The target is a cupin domain-containing protein from Nocardia.

Target sequence: MSDSSDTQDNEAGSPGPAPTGQGTRADFRIFTGEPVVDLMQIMDFPGYPEEVVNSIPPDEFARMAGGALTEVVFCQNDPDGYSLVKVSLAADVILPAHTHNVDCLYYVIAGRLHLGRRCLGPGAGFYVPRGARYGYRAGPDGVTVLEFRHATSFDIDVTDKRPSTWNDLREAARKHDGWPGFFETAGYRNTSIEPDH

Starting antibody Fv, with each chain numbered sequentially: VH: EVQLVESGGGLVQPGGSLRLSCAASGFTAPLDYFHWVRQAPGKGLEWVARIQKHSGLTRYADSVKGRFTISADTSKNTAYLQMNSLRAEDTAVYYCAKSYGGILEHTLPVWGQGTLVTVSS VL: DIQMTQSPSSLSASVGDRVTITCRASQDLIKHNKNELAWYQQKPGKAPKLLIYWASRLYSGVPSRFSGSGSGTDFTLTISSLQPEDFATYYCQQALSDLLTFGQGTKVEIK

Computed backbone of the complex, before any changes:
């Protein structure tokens, strides 16, 4: 029988820095689509390949970043806990090939993505084991993907050095003028639960 | 080209409050950070606070924790610094600066021209 | 907090001189094979301008007479042939921590 406690005024994870690794116990929690922690507090990102960094000016990198929004919407304060990340990619954004050091389960909730020659829409998903190299491309209307991990700390290792990948991403950013307005709609789509005051 | 324009500086009594604004023009990425950096007369640079534009997540220098609040209005591409319980040592030129999200997150390639805050009775 | 110490606190030099400024960090600034160290120039009454990032990479639009070197905890900014417009105060800044800290500055005066 599930716990009869139906509300807790708790945020997913602790406010502030990354989980300490000394969790005491799990509590029932409700969370919203609001970010609860800075992704860079829980994700180790060693940067892009040297070849890529040397070929693309930092301001062009920033323009390309305007098409990707990554939000940690749930994160337990336990190193063996769960995290849930919502990734929204704007039209034609390319997620370059990369790996993670943890297993990742992906679920599309809006738009579509192209994973190789396969096109995945809402209700479809895929699993990527730790160390497996993958990437995908957002469709012409973008994509929103939930990323489930049984981990509250992990990495991303961007391995894509192909000029074609990066040139296509730069061209998408130019074509869409850096996707103005994308973050205004992407960041608030799933706030159907109103928190107590 | 991105430009940052600060406003809201002025003279204020100790214990008073003041709100600074930093309006960005040109493209800023949603994952970029706005920063406040201050410089007391004749002194060096002191970082004060940052906020990631989209997420609203913040960091503060110990010298201002509990007294200053950084915020952002993404629809206006504007960051704010609410300064409460002001002290004489808060007297400085306050610069708005921007770092790029995803690369060089803690390096400041873009700066405004600053706004002077004077805390004096 | 990561403390940044610059030397000298000030110097005077003639146009055409080679100028060297040093910066020492209280801890190793290497993260993911990058030295997280930046250099800024600040002219009187003006905002700072980024010169160098990752210890040695020139930022866009910065004259090639500026160069950065060093690794780990010890870093150097060099101006190979000082120009009249290089009269300024120079700051190093560690970019390793999200609690940014600057050196105290080095004032360069032109004779």
């Amino acid at each position: 029988m599930s716990d009869s406690s139906d509300t807790q005024d708790n945020e997913a994870g602790s406010p502030g820095p990354a989980p300490t690794g000394q969790g005491t116990r799990a509590d029932f929690r409700i969370f919203t689509g609001e970010p609860v922690v800075d992704l860079m507090q829980i994700m180790d990102f060693p940067g892009y390949p040297e070849e890529v960094v040397n070929s693309i000016p930092p301001d062009e990198f920033a323009r390309m970043a305007g098409g990707a929004l990554t939000e940690v919407v749930f994160c337990q304060n336990d190193p063996d806990g769960y995290s849930l990340v919502k990734v929204s990619l704007a039209a034609d954004v390319i997620l370059p090939a990369h790996t993670h050091n943890v297993d990742c389960l992906y679920y599309v909730i809006a738009g579509r993505l192209h994973l190789g020659r396969r096109c995945l829409g809402p209700g479809a998903g895929f699993y990527v084991p730790r160390g497996a190299r993958y990437g995908y491309r957002a469709g012409p209307d973008g994509v929103t993907v939930l990323e489930f991990r049984h981990a509250t700390s992990f990495d991303i290792d961007v391995t894509d050095k192909r000029p074609s990948t990066w040139n296509d991403l730069r061209e998408a950013a130019r074509k869409h003028d850096g996707w103005p307005g994308f973050f205004e709609t992407a960041g608030y789509r799933n706030t159907s639960i109103e928190p107590d005051h | 080209e991105v430009q940052l324009v600060e406003s809201g500086g002025g003279l204020v009594q100790p214990g008073g409050s003041l709100r600074l604004s930093c309006a960005a023009s040109g493209f800023t990425a949603p994952l970029d950070y706005f920063h406040w950096v201050r410089q007391a007369p004749g002194k060096g640079l002191e970082w004060v606070a940052r906020i990631q534009k989209h997420s609203g997540l913040t960091r503060y220098a110990d010298s201002v924790k509990g007294r200053f609040t950084i915020s952002a209005d993404t629809s206006k591409n504007t960051a704010y610094l609410q300064m409460n319980s002001l002290r004489a040592e808060d007297t400085a030129v306050y610069y708005c600066a921007k770092s790029y999200g995803g690369i060089l997150e803690h390096t400041l390639p873009v700066w405004g021209q600053g706004t002077l805050v004077t805390v004096s009775s | 907090d990561i403390q940044m110490t610059q030397s000298p606190s000030s110097l005077s030099a003639s146009v055409g001189d080679r100028v060297t400024i040093t910066c020492r960090a209280s801890q190793d600034l290497i993260k993911h094979n990058k030295n997280e160290l930046a250099w800024y120039q600040q002219k009187p009454g003006k905002a700072p301008k980024l010169l160098i990032y990752w210890a040695s990479r020139l930022y866009s639009g910065v004259p090639s007479r500026f160069s950065g070197s060093g690794s780990g905890t010890d870093f150097t900014l060099t101006i190979s042939s000082l120009q009249p417009e290089d009269f300024a105060t120079y700051y190093c800044q560690q970019a390793l921590s999200d609690l940014l800290t600057f050196g105290q500055g080095t004032k360069v005066e032109i004779k």

All structures and binding outcomes described here are computed rather than measured.

For heavy-chain Q52N, in CDR-H2, the prediction is that binding is sharply down. Both glutamine and the shorter asparagine only graze target D38. However, the antibody repositions, and heavy-chain P30 and L31 lose target F183 while P30 meets target A62. This wider rearrangement may explain the loss. The starting Fv remains the working design.

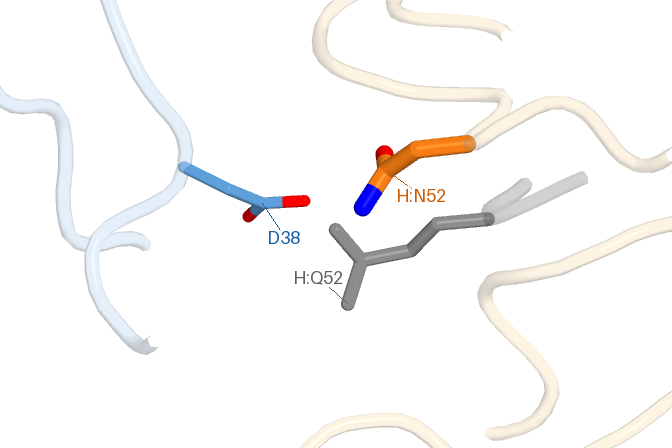
Heavy-chain Q52N beside target D38, with the old side chain in gray, the new one in orange and the target in blue. Throughout, dashed lines are the polar contacts of just the one model drawn; the text counts only contacts that most of the models share.

With light-chain Y59F, the complex is expected to form about as readily as before. Neither ring holds a steady contact with the target from this CDR-L2 position. The binding geometry changes, and hydrogen bonds from heavy-chain Y33 to target D38 and light-chain H32 to target D44 drop out at no evident cost. The swap is not kept.

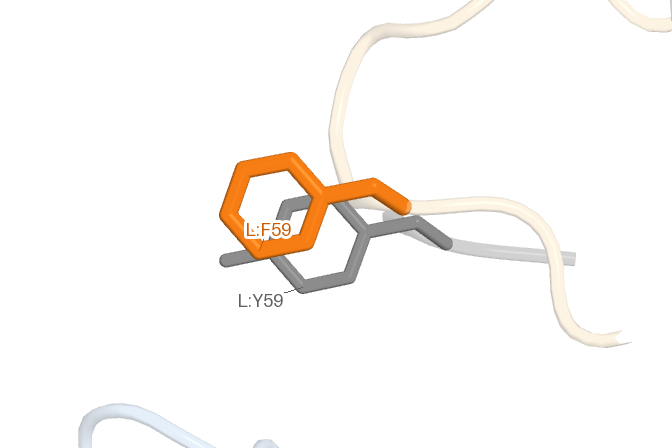
Light-chain Y59F, with no target residue near enough to be drawn.

Light-chain K34R appears to have no real effect on modelled binding. Although the antibody sits differently, arginine preserves the salt bridge from CDR-L1 to target E50, suggesting that either positive side chain serves. The working design retains lysine.

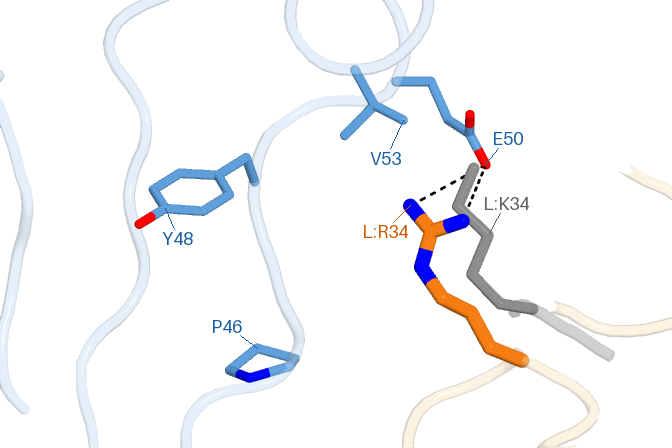
Light-chain K34R with target P46, Y48, E50 and V53.

Computed against the working design, light-chain D98E is essentially flat for binding. Neither acid engages the target consistently from CDR-L3. Elsewhere, heavy-chain L31 leaves target F183, and light-chain H32 loses its hydrogen bond to the backbone of target F45. The variant is set aside.

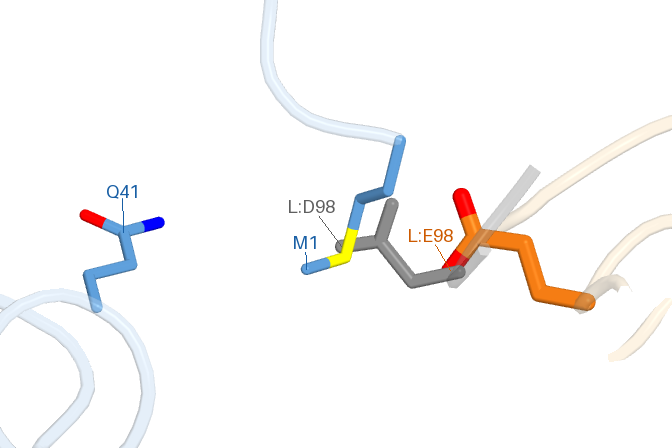
Light-chain D98E with target M1 and Q41.

The light-chain Y53F variant's predicted affinity is lower than that of the working design. This framework tyrosine only brushes target P58, whereas phenylalanine rests against it. Heavy-chain H54 gains a hydrogen bond to target R189, and light-chain H32 loses its bond to the target F45 backbone. That bond also disappears in the previous variant without penalty, so the contacts do not readily explain the decline. Tyrosine stays.

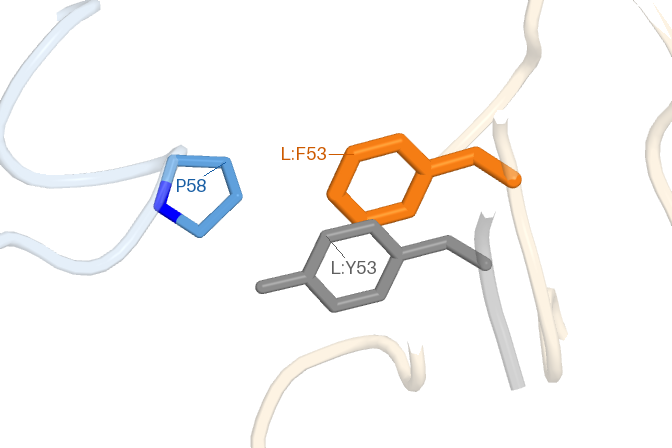
Light-chain Y53F beside target P58.

Per the model, binding after heavy-chain I103W moves neither clearly up nor down. In CDR-H3, isoleucine contacts target F61, and tryptophan extends this to F45, Y48 and V53. The antibody resettles, with CDR-H1 gaining contacts at target A62, A65 and L69. Meanwhile, heavy-chain Y100 loses target P58 and D59, and heavy-chain L31 loses target F183. The gains and losses plausibly cancel, and the swap is dropped.

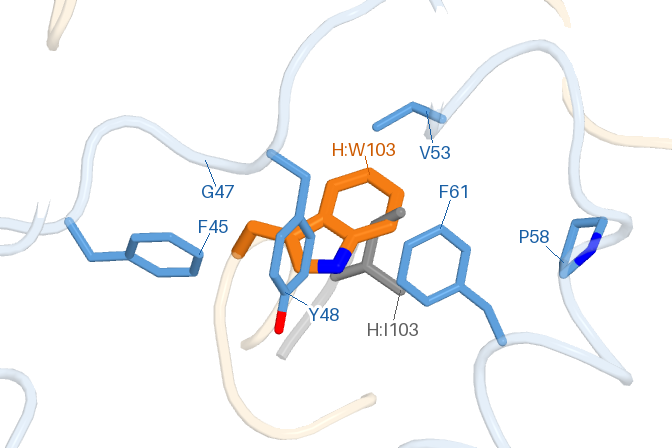
Heavy-chain I103W among target F45, Y48, V53, P58 and F61.

For heavy-chain G102F, the call is that predicted binding is up. Glycine, having no side chain, only skims target F45 and Y48. Phenylalanine reaches from CDR-H3 to target L39 and M40, probably burying hydrophobic surface that glycine leaves uncovered. Heavy-chain F27 also gains target A62, while heavy-chain L31 loses target F183. G102F enters the working design.

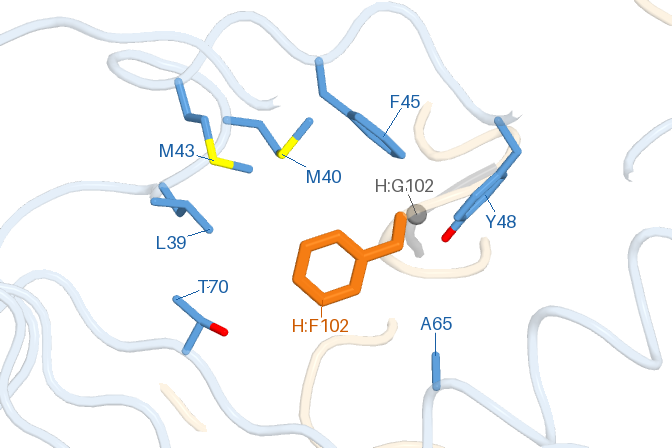
Heavy-chain G102F among target L39, M40, M43, F45 and Y48.

If the binder undergoes heavy-chain L57F, its complex is predicted to form more readily. This CDR-H2 leucine lies along target V36, V37 and D38, and phenylalanine keeps those contacts while adding P35. The broader ring seems to cover this largely nonpolar loop more fully. Heavy-chain I103 also gains target P58, although heavy-chain H54 loses its hydrogen bond to target E71. The swap is carried forward with G102F.

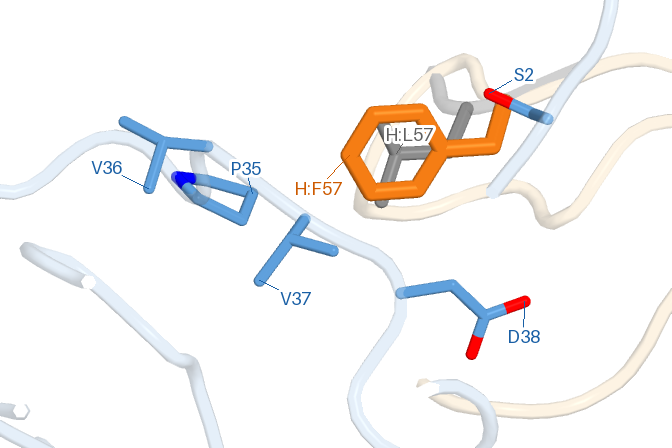
Heavy-chain L57F alongside target P35, V36, V37 and D38.

Heavy-chain Y100W appears to leave computed binding much as it is. Both aromatic side chains lie against target P58, D59 and A62, so the larger ring finds no new partner on this helix. A new hydrogen bond from the heavy-chain F102 backbone to target Y48 brings no clear benefit, and tyrosine is retained.

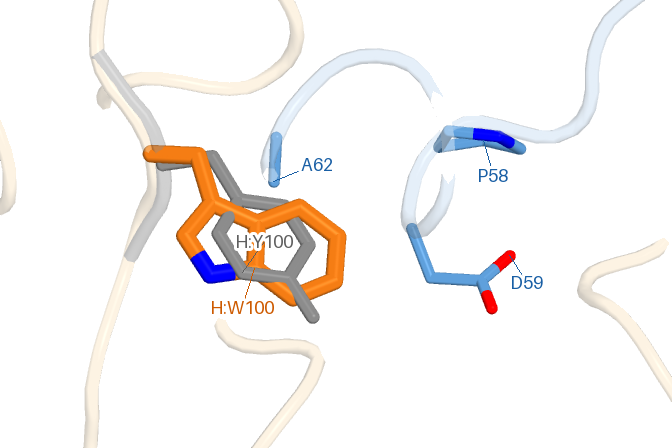
Heavy-chain Y100W with target P58, D59 and A62.

Compared with the working design, light-chain S60N is computed to be neutral for binding. This CDR-L2 serine hydrogen-bonds to target D59, which asparagine scarcely reaches. The antibody shifts and heavy-chain H54 regains its bond to target E71, perhaps compensating. The swap is not adopted.

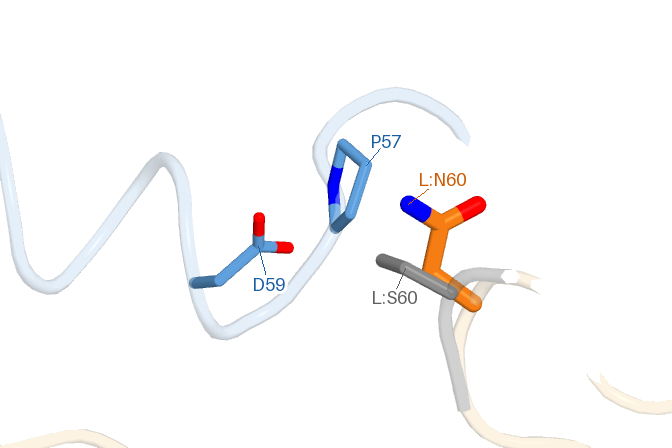
Light-chain S60N near target P57 and D59.

The heavy-chain R59Y variant's modelled affinity is about the same as that of the working design. Arginine has no stable partner on the target, while tyrosine hydrogen-bonds to target Q41. Light-chain D98 also bonds to that glutamine, and heavy-chain H54 to target E71 and R189. These polar contacts may do little more than replace bonds to water. The working design is unchanged.

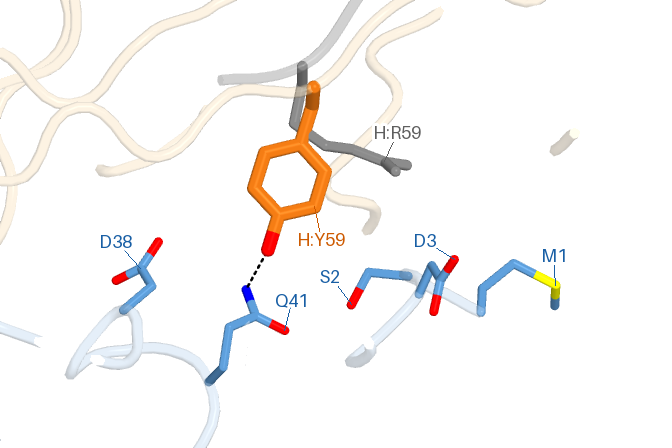
Heavy-chain R59Y with target M1, S2, D3, D38 and Q41.

After heavy-chain L31Q, predicted binding moves upward. Like leucine, glutamine leans on target L69 from CDR-H1, but its amide also hydrogen-bonds to the backbone of target T70. It likely suits this strand by meeting both a nonpolar side chain and an available backbone group. The bond from the heavy-chain F102 backbone to target Y48 appears too, though it accompanies no gain in the Y100W variant. L31Q joins the working design.

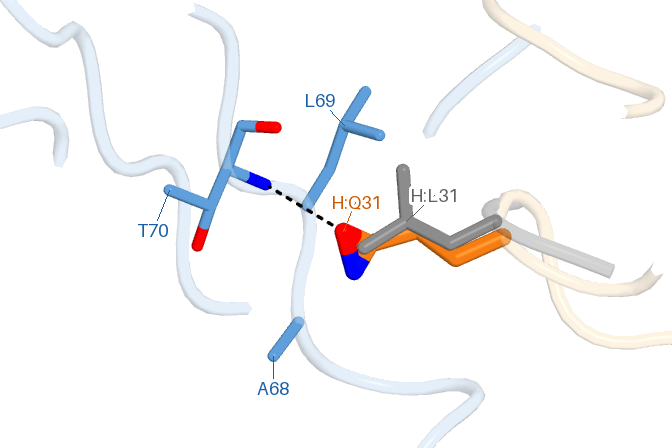
Heavy-chain L31Q beside target A68, L69 and T70.

For heavy-chain L104I, the prediction is that binding is flat. Either isomer sits against target P58. Heavy-chain H54 gains contact with target E71, while heavy-chain F102 loses its backbone bond to target Y48 and heavy-chain E105 leaves target M40. Moving the side-chain branch seems to offer no net advantage, so leucine stays.

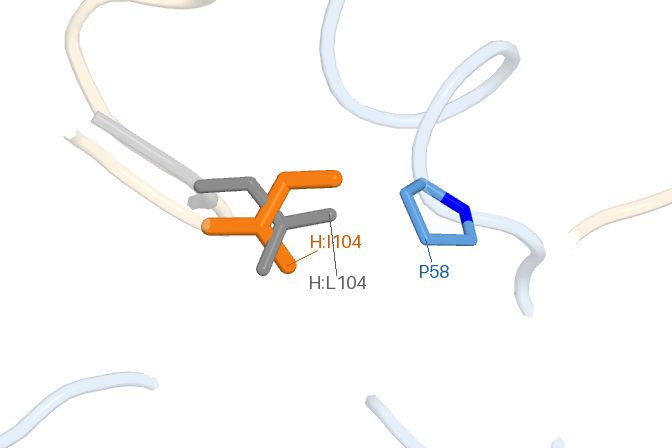
Heavy-chain L104I beside target P58.

With heavy-chain S55F, the complex is expected to form less readily. This CDR-H2 serine makes only marginal contact with target P35, whereas phenylalanine presses against P35, L69 and E71. At the same time, heavy-chain Q31 loses both target L69 and its bond to the T70 backbone, and heavy-chain P30 loses target G66. The ring probably crowds CDR-H1 out of more valuable interactions. The swap is rejected.

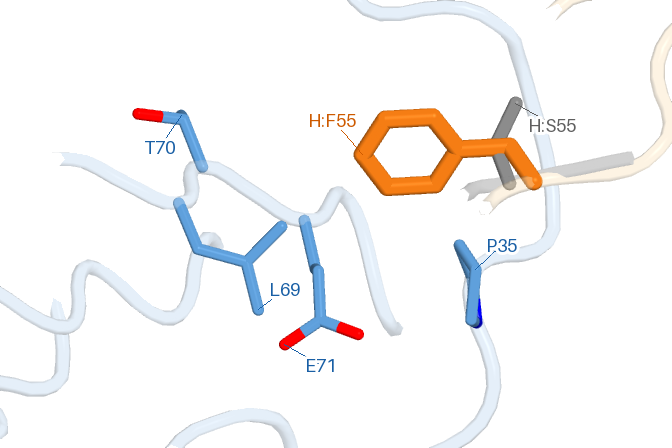
Heavy-chain S55F with target P35, L69, T70 and E71.

The best design overall carries heavy-chain L31Q/L57F/G102F. It is predicted to bind far better than the starting Fv, and its interface is modelled with confidence.

Final sequence: VH: EVQLVESGGGLVQPGGSLRLSCAASGFTAPQDYFHWVRQAPGKGLEWVARIQKHSGFTRYADSVKGRFTISADTSKNTAYLQMNSLRAEDTAVYYCAKSYGFILEHTLPVWGQGTLVTVSS VL: DIQMTQSPSSLSASVGDRVTITCRASQDLIKHNKNELAWYQQKPGKAPKLLIYWASRLYSGVPSRFSGSGSGTDFTLTISSLQPEDFATYYCQQALSDLLTFGQGTKVEIK

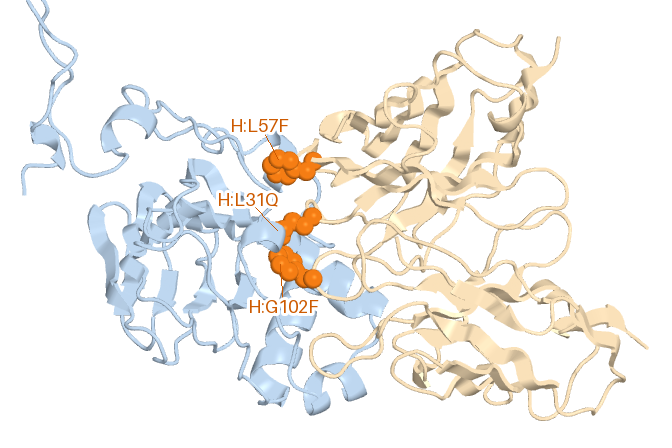
The whole final complex, with the target in pale blue, the binder in pale orange and the heavy-chain L31Q/L57F/G102F side chains as orange spheres.

Against this target, the predictions favor aromatic side chains on incompletely covered nonpolar patches: phenylalanine at heavy-chain 102 for target L39, M40 and F45, and at heavy-chain 57 for the target loop from P35 to D38. At heavy-chain 31 they favor glutamine, which keeps contact with target L69 while bonding to the T70 backbone.

Around these positions, the modelled interface relies on aromatic and aliphatic residues, with heavy-chain Y100, I103 and L104 covering the target helix from P58 to A62 and heavy-chain F27 and P30 meeting it near G66. Positive side chains answer the target's acids, pairing heavy-chain R50 with D38, heavy-chain K53 with E184, and light-chain K34 and R57 with E50, although no variant tests removing those charges.

The predictions argue against shortening heavy-chain Q52 to asparagine, removing the hydroxyl of light-chain Y53, or placing a bulky ring at heavy-chain 55. Tryptophan at heavy-chain 100 or 103 and extra hydrogen bonds to target Q41 bring no clear predicted gain. Added contact seems most useful where it fills vacant space and leaves the neighboring loops in place.